# Side-chain replacements in a nanobody against SH3 domain-binding glutamic acid-rich-like protein

The target was SH3 domain-binding glutamic acid-rich-like protein: MSGKIVLYFSSASGNQEIKKQQIKIQQVLDGKKIPYTILDISSDADLRTKMRELMDDEKALPPQIFNGDQYCGNFQRFEEAIEEETLEQFLKLE

The starting nanobody, numbered sequentially along the chain rather than by an antibody scheme, was: QVQLQESGGGLVQPGGSLRLSCAASGTTIGSILVGWYRQAPGKERELVASIWKDGSTYYAESVEGRFTISRDNVKNTLYLQMNSLKPEDTAMYYCRDRSTQSWGQGTQVTVSS

Structure prediction before any mutation:
């Protein structure tokens, strides 16, 4: 029940690469039984604004991974963490 | 609170077809990001097919061209049409709102001669 991991994503993205990235993140987190919540920026513009403010990147797109309000990284960094076997460090779970 | 109930599993011969149903309550099926997952013995659950709110779809490579996901907003039901079934499709199949980590009871699909 750590519940701090947050995945900002879009349920209505027309971008196929974004869709695939979001699926991959969920498959990995589900498979490793890491609890997370999902914030769908396509249904709430305030969530998109919050994501971009927390990242200090006004053009950021999903998926983006956070621990609470702390930015962990994007999909590329997530994949690197899996390959390097540093996922817990990447997610700031220690 | 969203509830999803799977049905339609069974025993079929290779090459056969089944249609799985997932009845939704507590929400409208078109307002959530839903998918079908499966878990074979000794394997992790995998996403088989998903449908986005805008109606676009995703299929795992192993089922593309054989499985079709659809939804009926009037009946509030998600479907998985499975054609050309193979023994490796044998698994417990689950319907899931992809915004949660809760898993239902599933419906068993067994493909065997």
């Amino acid at each position: 029940m750590s519940g701090k991991i947050v995945l900002y994503f879009s349920s209505a993205s027309g971008n196929q690469e974004i869709k695939k990235q979001q699926i991959k993140i969920q498959q990995v987190l589900d498979g490793k039984k890491i609890p997370y919540t999902i914030l769908d920026i396509s249904s709430d513009a305030d969530l998109r604004t919050k994501m971009r403010e927390l990242m200090d990147d006004e053009k950021a797109l999903p998926p983006q991974i956070f621990n609470g309000d702390q930015y962990c990284g994007n999909f590329q960094r997530f994949e690197e963490a899996i390959e390097e076997e540093t996922l817990e460090q990447f997610l700031k779970l220690e | 609170q969203v509830q999803l109930q799977e049905s339609g599993g069974g025993l079929v011969q290779p090459g056969g077809s089944l249609r799985l149903s997932c009845a939704a309550s507590g929400t409208t099926i078109g307002s959530i990001l839903v998918g079908w997952y499966r878990q074979a013995p000794g394997k992790e659950r995998e996403l088989v097919a998903s449908i986005w709110k805008d109606g676009s779809t995703y299929y795992a490579e192993s089922v593309e061209g054989r499985f079709t996901i659809s939804r009926d907003n009037v009946k509030n039901t998600l479907y998985l049409q499975m054609n050309s079934l193979k023994p490796e499709d044998t698994a417990m199949y689950y319907c899931r709102d992809r915004s949660t980590q809760s898993w239902g009871q599933g419906t068993q699909v067994t493909v065997s001669s």

All structures and binding effects here were computed rather than measured, and experiments might tell a different story.

## Lys53Pro

The first mutant carried Lys53Pro in CDR2, and predicted binding was reduced. Lys53 had rested against target Ser11 and formed a salt bridge with target Asp40. Proline has no charge to offer that acid, which may explain why the mutant could not be placed reliably. The starting design remained the running best.

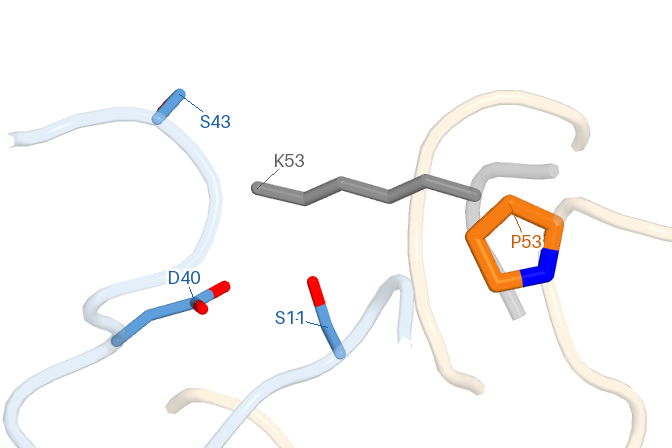
Lys53Pro near target Ser11, Asp40 and Ser43, with the old side chain in gray, the new one in orange and target residues in blue. Dashes in these pictures mark polar contacts in a single prediction; a bond that most other predictions lack is treated as absent in the text.

## Gln101Val

With Gln101Val in CDR3, predicted affinity was much lower. The glutamine had hydrogen-bonded to the backbone of target Ile34 and Tyr36 while lying against Pro35 and Tyr36. Valine's short, nonpolar side chain cannot make such bonds, a likely reason that no dependable binding position emerged.

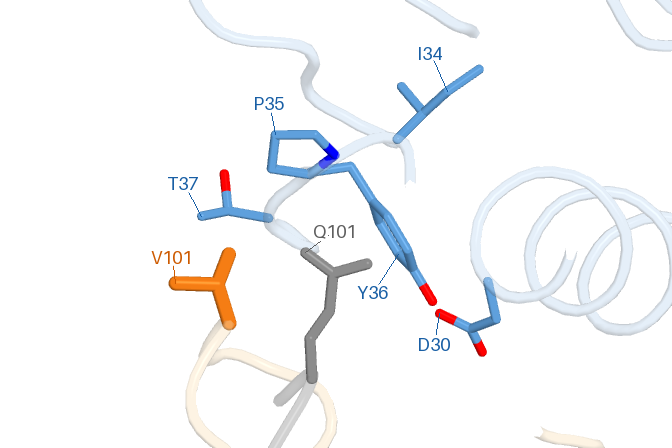
Gln101Val beside target Ile34, Pro35 and Tyr36.

## Trp52Tyr, Arg98Met and Ser99Gln

This mutant combined Trp52Tyr in CDR2 with Arg98Met and Ser99Gln in CDR3. Predicted binding improved, and it became the running best.

Trp52 had lain against target Ser11, Ala12, Lys19 and Ile23. Tyrosine kept that packing apart from Ala12 and added hydrogen bonds to Gln22 and the Lys19 backbone, so a ring with a hydroxyl seemed well suited to this partly polar patch. Met98 traded the arginine's hydrogen bonds to target Gln26 for packing against Gln26, Tyr36 and Ile38. Ser99 had only grazed target Ile38, and Gln99 found no consistent partner.

The whole nanobody also shifted. Its Ile32 met target Phe9, and its Tyr37 packed against and hydrogen-bonded to target Asp30. Binder Leu33 left target Ser11, binder Leu47 left target Ile23, and the salt bridge from binder Lys53 to target Asp40 disappeared. With so much changing together, no single replacement could take the credit.

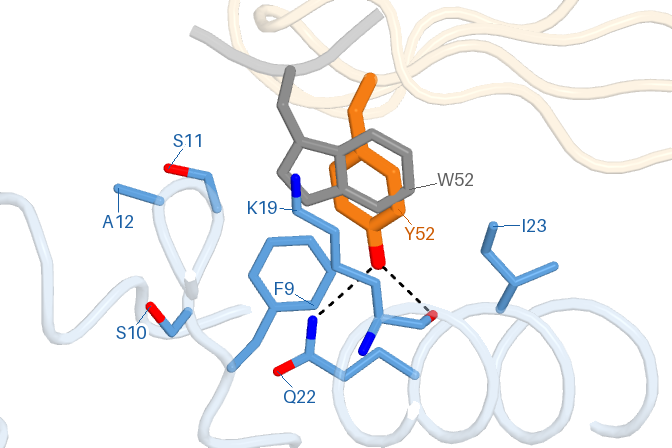
Trp52Tyr among target Ser11, Ala12, Lys19, Gln22 and Ile23.

## Gln101Ser

Gln101Ser sharply reduced predicted binding. In the shifted arrangement, Gln101 still hydrogen-bonded to the backbone of target Tyr36. Serine can form hydrogen bonds too, but was probably too short to bridge the gap, and the modelled complex became uncertain.

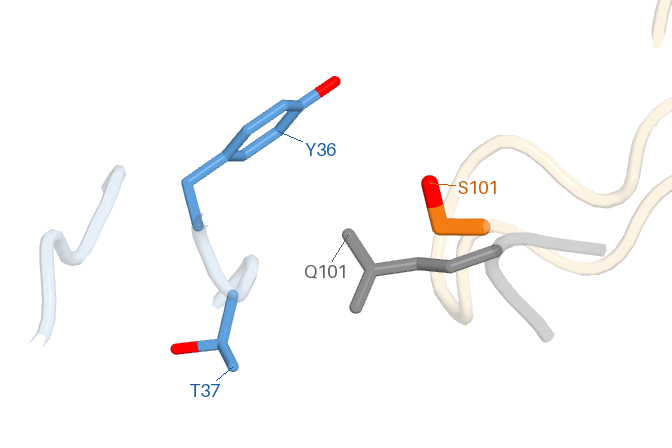
Gln101Ser next to target Tyr36 and Thr37.

## Gln101Glu

Predicted affinity was also far lower for Gln101Glu, with no clear docking position. Glutamate has nearly the same shape as glutamine, but replaces the amide with a charged group that cannot normally donate a hydrogen bond. Taken with valine and serine, this suggested that the backbone of target Tyr36 called for both the reach and the amide of glutamine.

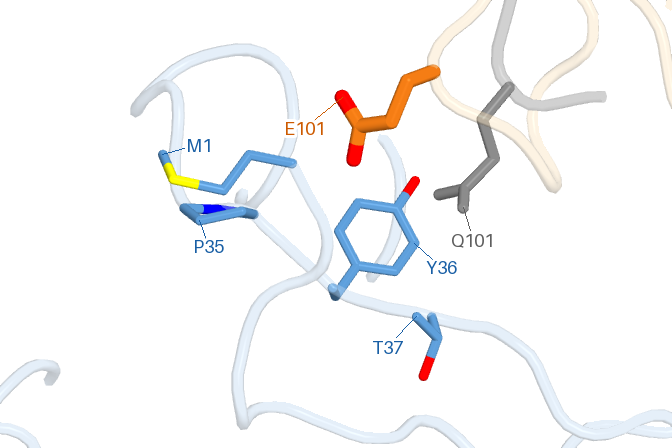
Gln101Glu laid onto the running best's pose, near target Pro35, Tyr36 and Thr37.

## Asp54Trp

The CDR2 replacement Asp54Trp caused a large drop in predicted binding. Asp54 had formed a salt bridge with Lys19 on the target's helix. Tryptophan removed the negative charge and added a bulky ring, either of which could have left the mutant without a well-defined fit.

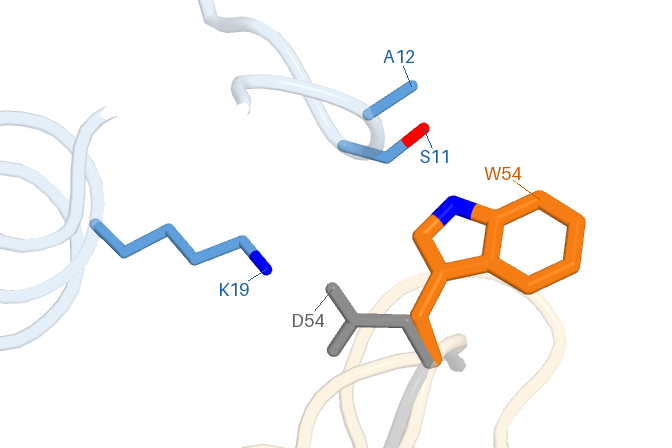
Asp54Trp overlaid on the running best's pose, with target Ser11, Ala12 and Lys19.

## Leu33Gln

For Leu33Gln in CDR1, predicted affinity was much lower. Leu33 had nestled against target Phe9 and Ile23, a hydrophobic spot spanning a strand and the helix. A polar amide there would likely give up water without finding a partner in return, and the mutant had no convincing placement.

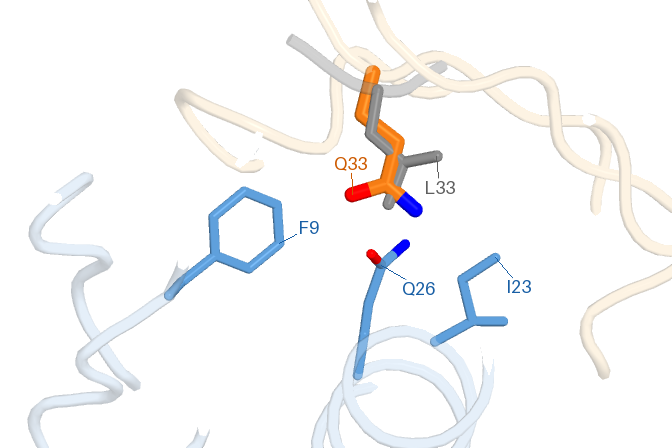
Leu33Gln superimposed on the running best's pose, near target Phe9, Ile23 and Gln26.

## Ser56Gly

Ser56Gly in CDR2 improved predicted binding and was carried forward as the running best. Ser56 had hydrogen-bonded to target Lys19, whereas glycine made no lasting contact.

Elsewhere, binder Ile32 gained packing against target Asp40, binder Gln101 settled against target Tyr36, and the Met98 backbone hydrogen-bonded to target Gln26. Met98 lost its packing on that residue, and binder Tyr37 and Arg96 lost theirs on target Asp30. These exchanges did not clearly explain the gain, though glycine's flexibility may have let the loop sit more comfortably.

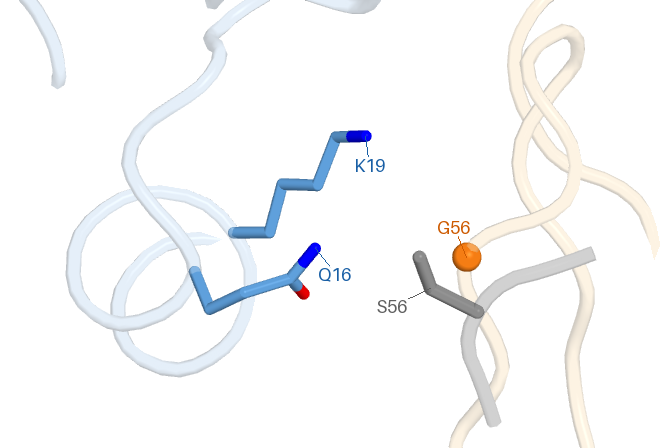
Ser56Gly near target Gln16 and Lys19.

## Ser50Asp

Predicted binding fell steeply with Ser50Asp in CDR2. The small serine had only brushed target Ile23. Aspartate would bring a charge up to that hydrophobic side chain, which may be why no stable arrangement was predicted. Even a residue that makes little contact can have limited freedom to change.

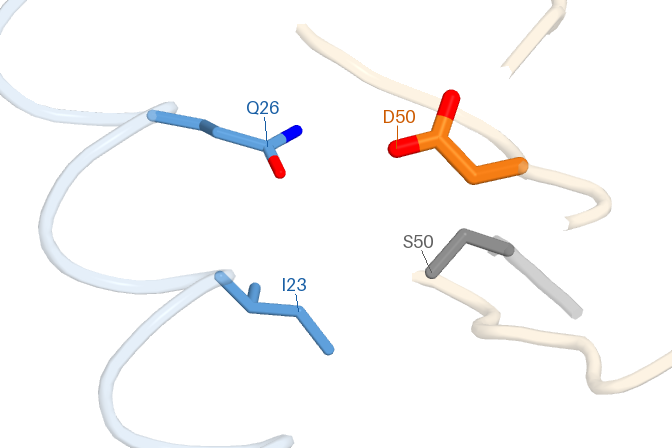
Ser50Asp facing target Ile23 and Gln26.

## Arg96Met

The Arg96Met mutant, changed in CDR3, had far lower predicted affinity. Arg96 had made a salt bridge with Asp30, further along the target's helix. Methionine is also long and flexible but carries no charge, so the failure to find a reliable fit pointed to the ion pair as the important feature.

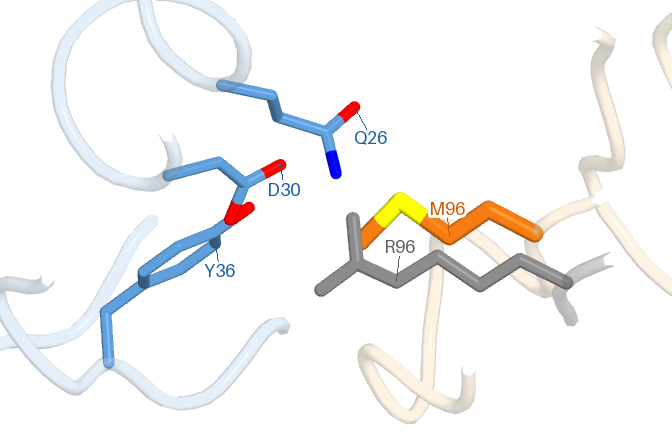
Arg96Met with target Gln26, Asp30 and Tyr36.

## Ser50Asn, Tyr58Ala and Gln99Trp

Together, Ser50Asn and Tyr58Ala in CDR2 and Gln99Trp in CDR3 greatly reduced predicted binding. Tyr58 had packed against target Ile23 and hydrogen-bonded to Gln27, contacts that alanine is poorly equipped to keep. Ser50 and Gln99 had sat just within reach of target Ile23 and Ile38, respectively, and both became larger. Lost contacts or crowding could have unsettled the complex, but the effects could not be separated.

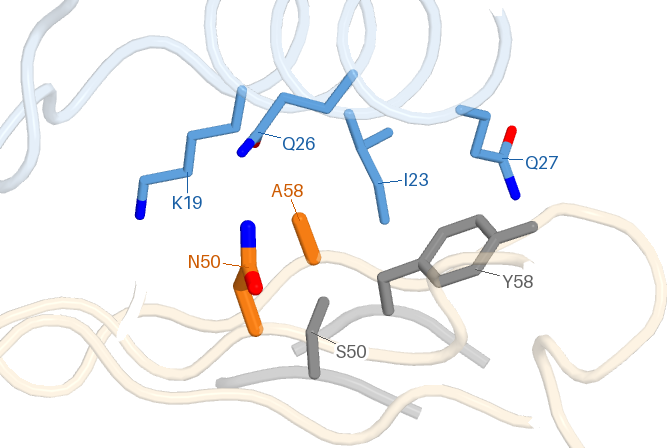
Tyr58Ala and Ser50Asn alongside target Lys19, Ile23, Gln26 and Gln27.

## Tyr52Gln

Tyr52Gln left predicted affinity much lower. The tyrosine had packed against target Phe9, Ser11, Lys19 and Ile23, with hydrogen bonds to Gln22 and the Lys19 backbone. Glutamine could in principle supply hydrogen bonds, yet the mutant's position was unresolved. The broad aromatic surface, which the original tryptophan also had, was probably what it lacked.

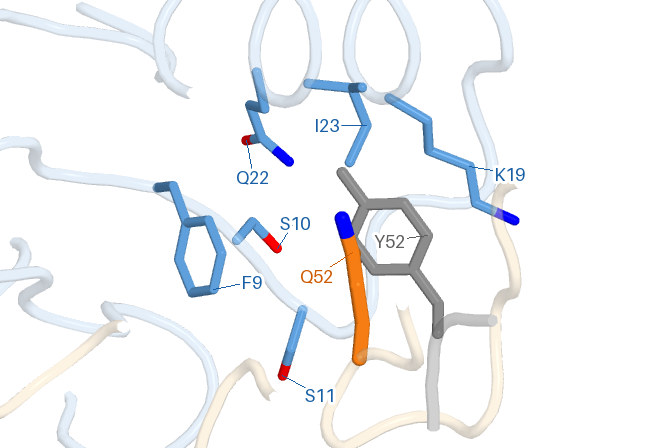
Tyr52Gln surrounded by target Phe9, Ser11, Lys19, Gln22 and Ile23.

## Ser50Arg, Tyr52Gln and Gln101Arg

Combining Ser50Arg, Tyr52Gln and Gln101Arg reduced predicted binding heavily, and no trustworthy complex emerged. The mutant lost the ring at position 52, put a long, charged side chain near target Ile23, and replaced the glutamine that engaged target Tyr36. Tyr52Gln had produced a large drop alone, so little could be learned about either arginine, except that together they did not rescue it.

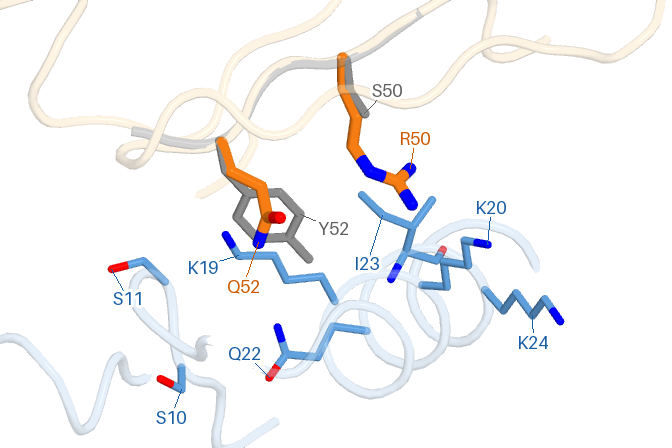
Tyr52Gln and Ser50Arg laid onto the running best's pose, near target Ser11, Lys19, Gln22 and Ile23.

## Asp54Ser

With Asp54Ser, predicted affinity was far lower and the docking was again uncertain. Serine removed the salt bridge to target Lys19 without adding bulk. Since a small neutral residue fared as poorly as tryptophan had, the missing negative charge was the likeliest common cause.

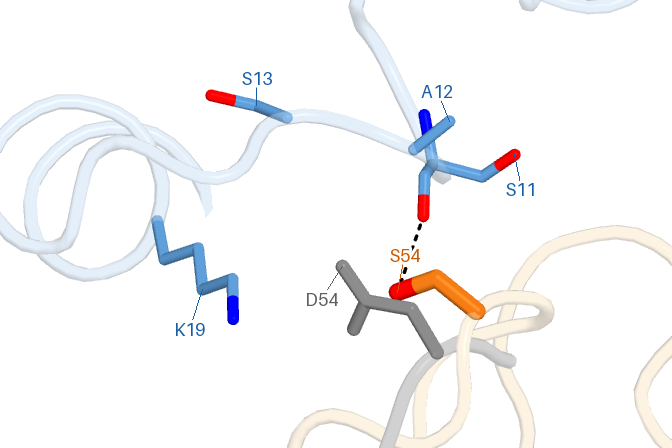
Asp54Ser near target Ser11, Ala12, Ser13 and Lys19.

## Arg96Ser

A large reduction in predicted binding followed Arg96Ser. Serine had neither the length nor the charge to pair with target Asp30, and the nanobody found no definite position. Like methionine before it, this argued for keeping the salt bridge.

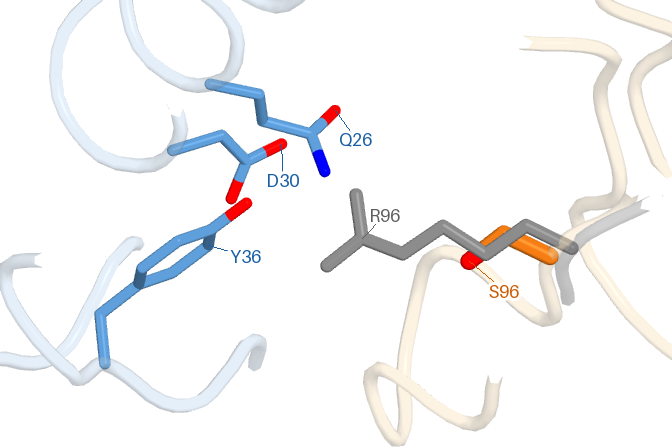
Arg96Ser opposite target Gln26, Asp30 and Tyr36.

## Lys53Pro on the running best

Lys53Pro was tried again, now with Tyr52, Gly56, Met98 and Gln99 in place. Predicted binding was greatly improved, and the mutant became the running best.

In this background, Lys53 had no persistent contact with the target, while Pro53 packed against target Ser11. Binder Gln99 now lay against target Phe9 and hydrogen-bonded to Asp40, and binder Ile32 withdrew from target Phe9, Ser11 and Asp40.

The contrast with the first mutant plausibly came down to what the lysine had been doing. Originally, proline cost a salt bridge. Here that bridge was already gone, so its compact ring could add packing, and perhaps stiffen the loop, at little cost.

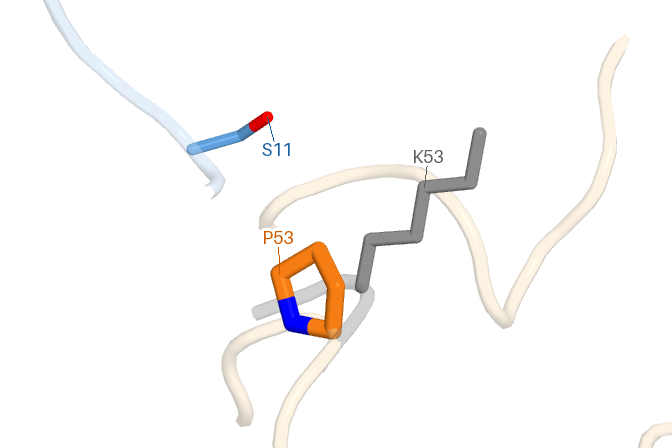
Lys53Pro beside target Ser11.

## Tyr58Asn

Predicted affinity was lower with Tyr58Asn. Both tyrosine and asparagine packed against target Ile23, so the contacts alone did not account for the difference. The smaller, more polar amide may have covered the isoleucine less well than a ring did.

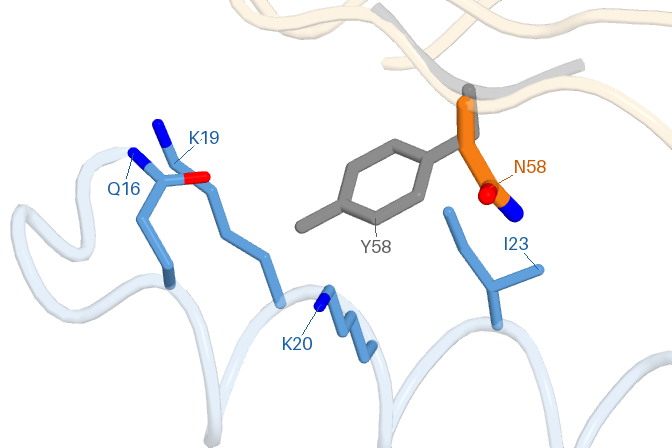
Tyr58Asn near target Lys19, Lys20 and Ile23.

## Tyr58His

Tyr58His left predicted binding essentially unchanged. Histidine also packed against target Ile23, and its better showing than asparagine suggested that a flat ring mattered more than tyrosine's hydroxyl. The running best kept Tyr58.

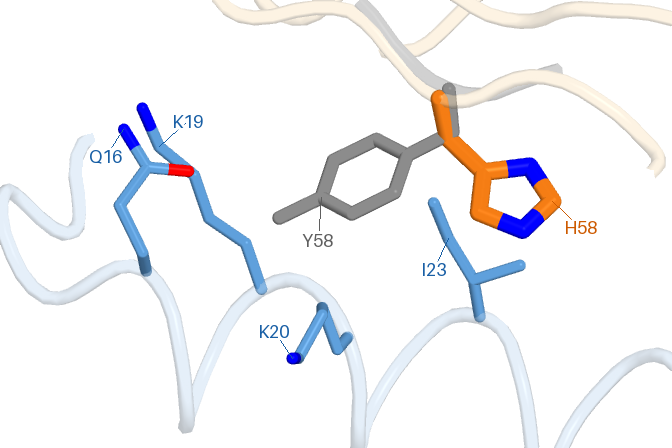
Tyr58His near target Lys19, Lys20 and Ile23.

## The final design

The best design overall carried Trp52Tyr, Lys53Pro, Ser56Gly, Arg98Met and Ser99Gln. Its predicted affinity was much higher than that of the starting nanobody, and its interface was modelled with confidence.

Its sequence was: QVQLQESGGGLVQPGGSLRLSCAASGTTIGSILVGWYRQAPGKERELVASIYPDGGTYYAESVEGRFTISRDNVKNTLYLQMNSLKPEDTAMYYCRDMQTQSWGQGTQVTVSS

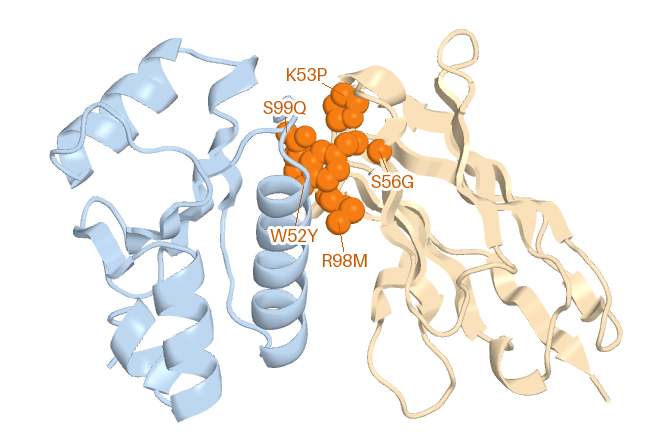
The final complex, with the target in pale blue, the binder in pale orange and side chains that differ from the start as orange spheres.

## What this target wants from a binder

The predictions favored a nonpolar center flanked by charge pairs. At the center, binder Leu33 lay on target Phe9, while aromatic rings at binder positions 52 and 58 covered target Ile23. Tyr52 also hydrogen-bonded to target Gln22 and the Lys19 backbone, and either tyrosine or histidine served at 58. On the flanks, the models preferred an acid at binder position 54 for target Lys19 and an arginine at 96 for target Asp30. Glutamine at 101, reaching the backbone of target Tyr36, outperformed every alternative tried.

Glycine was favored at binder position 56, and proline at 53, against target Ser11, once the lysine there had lost its salt bridge. Binder Gln99 met target Phe9 and Asp40, and the Met98 backbone bonded to target Gln26, though neither replacement was tested alone. Framework residues Glu44 and Leu47 added a salt bridge to target Lys33 and packing on target Gln27, respectively, but were never varied.

The predictions argued against neutralizing binder positions 54 or 96, removing the rings at 52 or 58, putting a polar amide at 33, or replacing Gln101. A small, neutral residue looked safest at 50, next to target Ile23.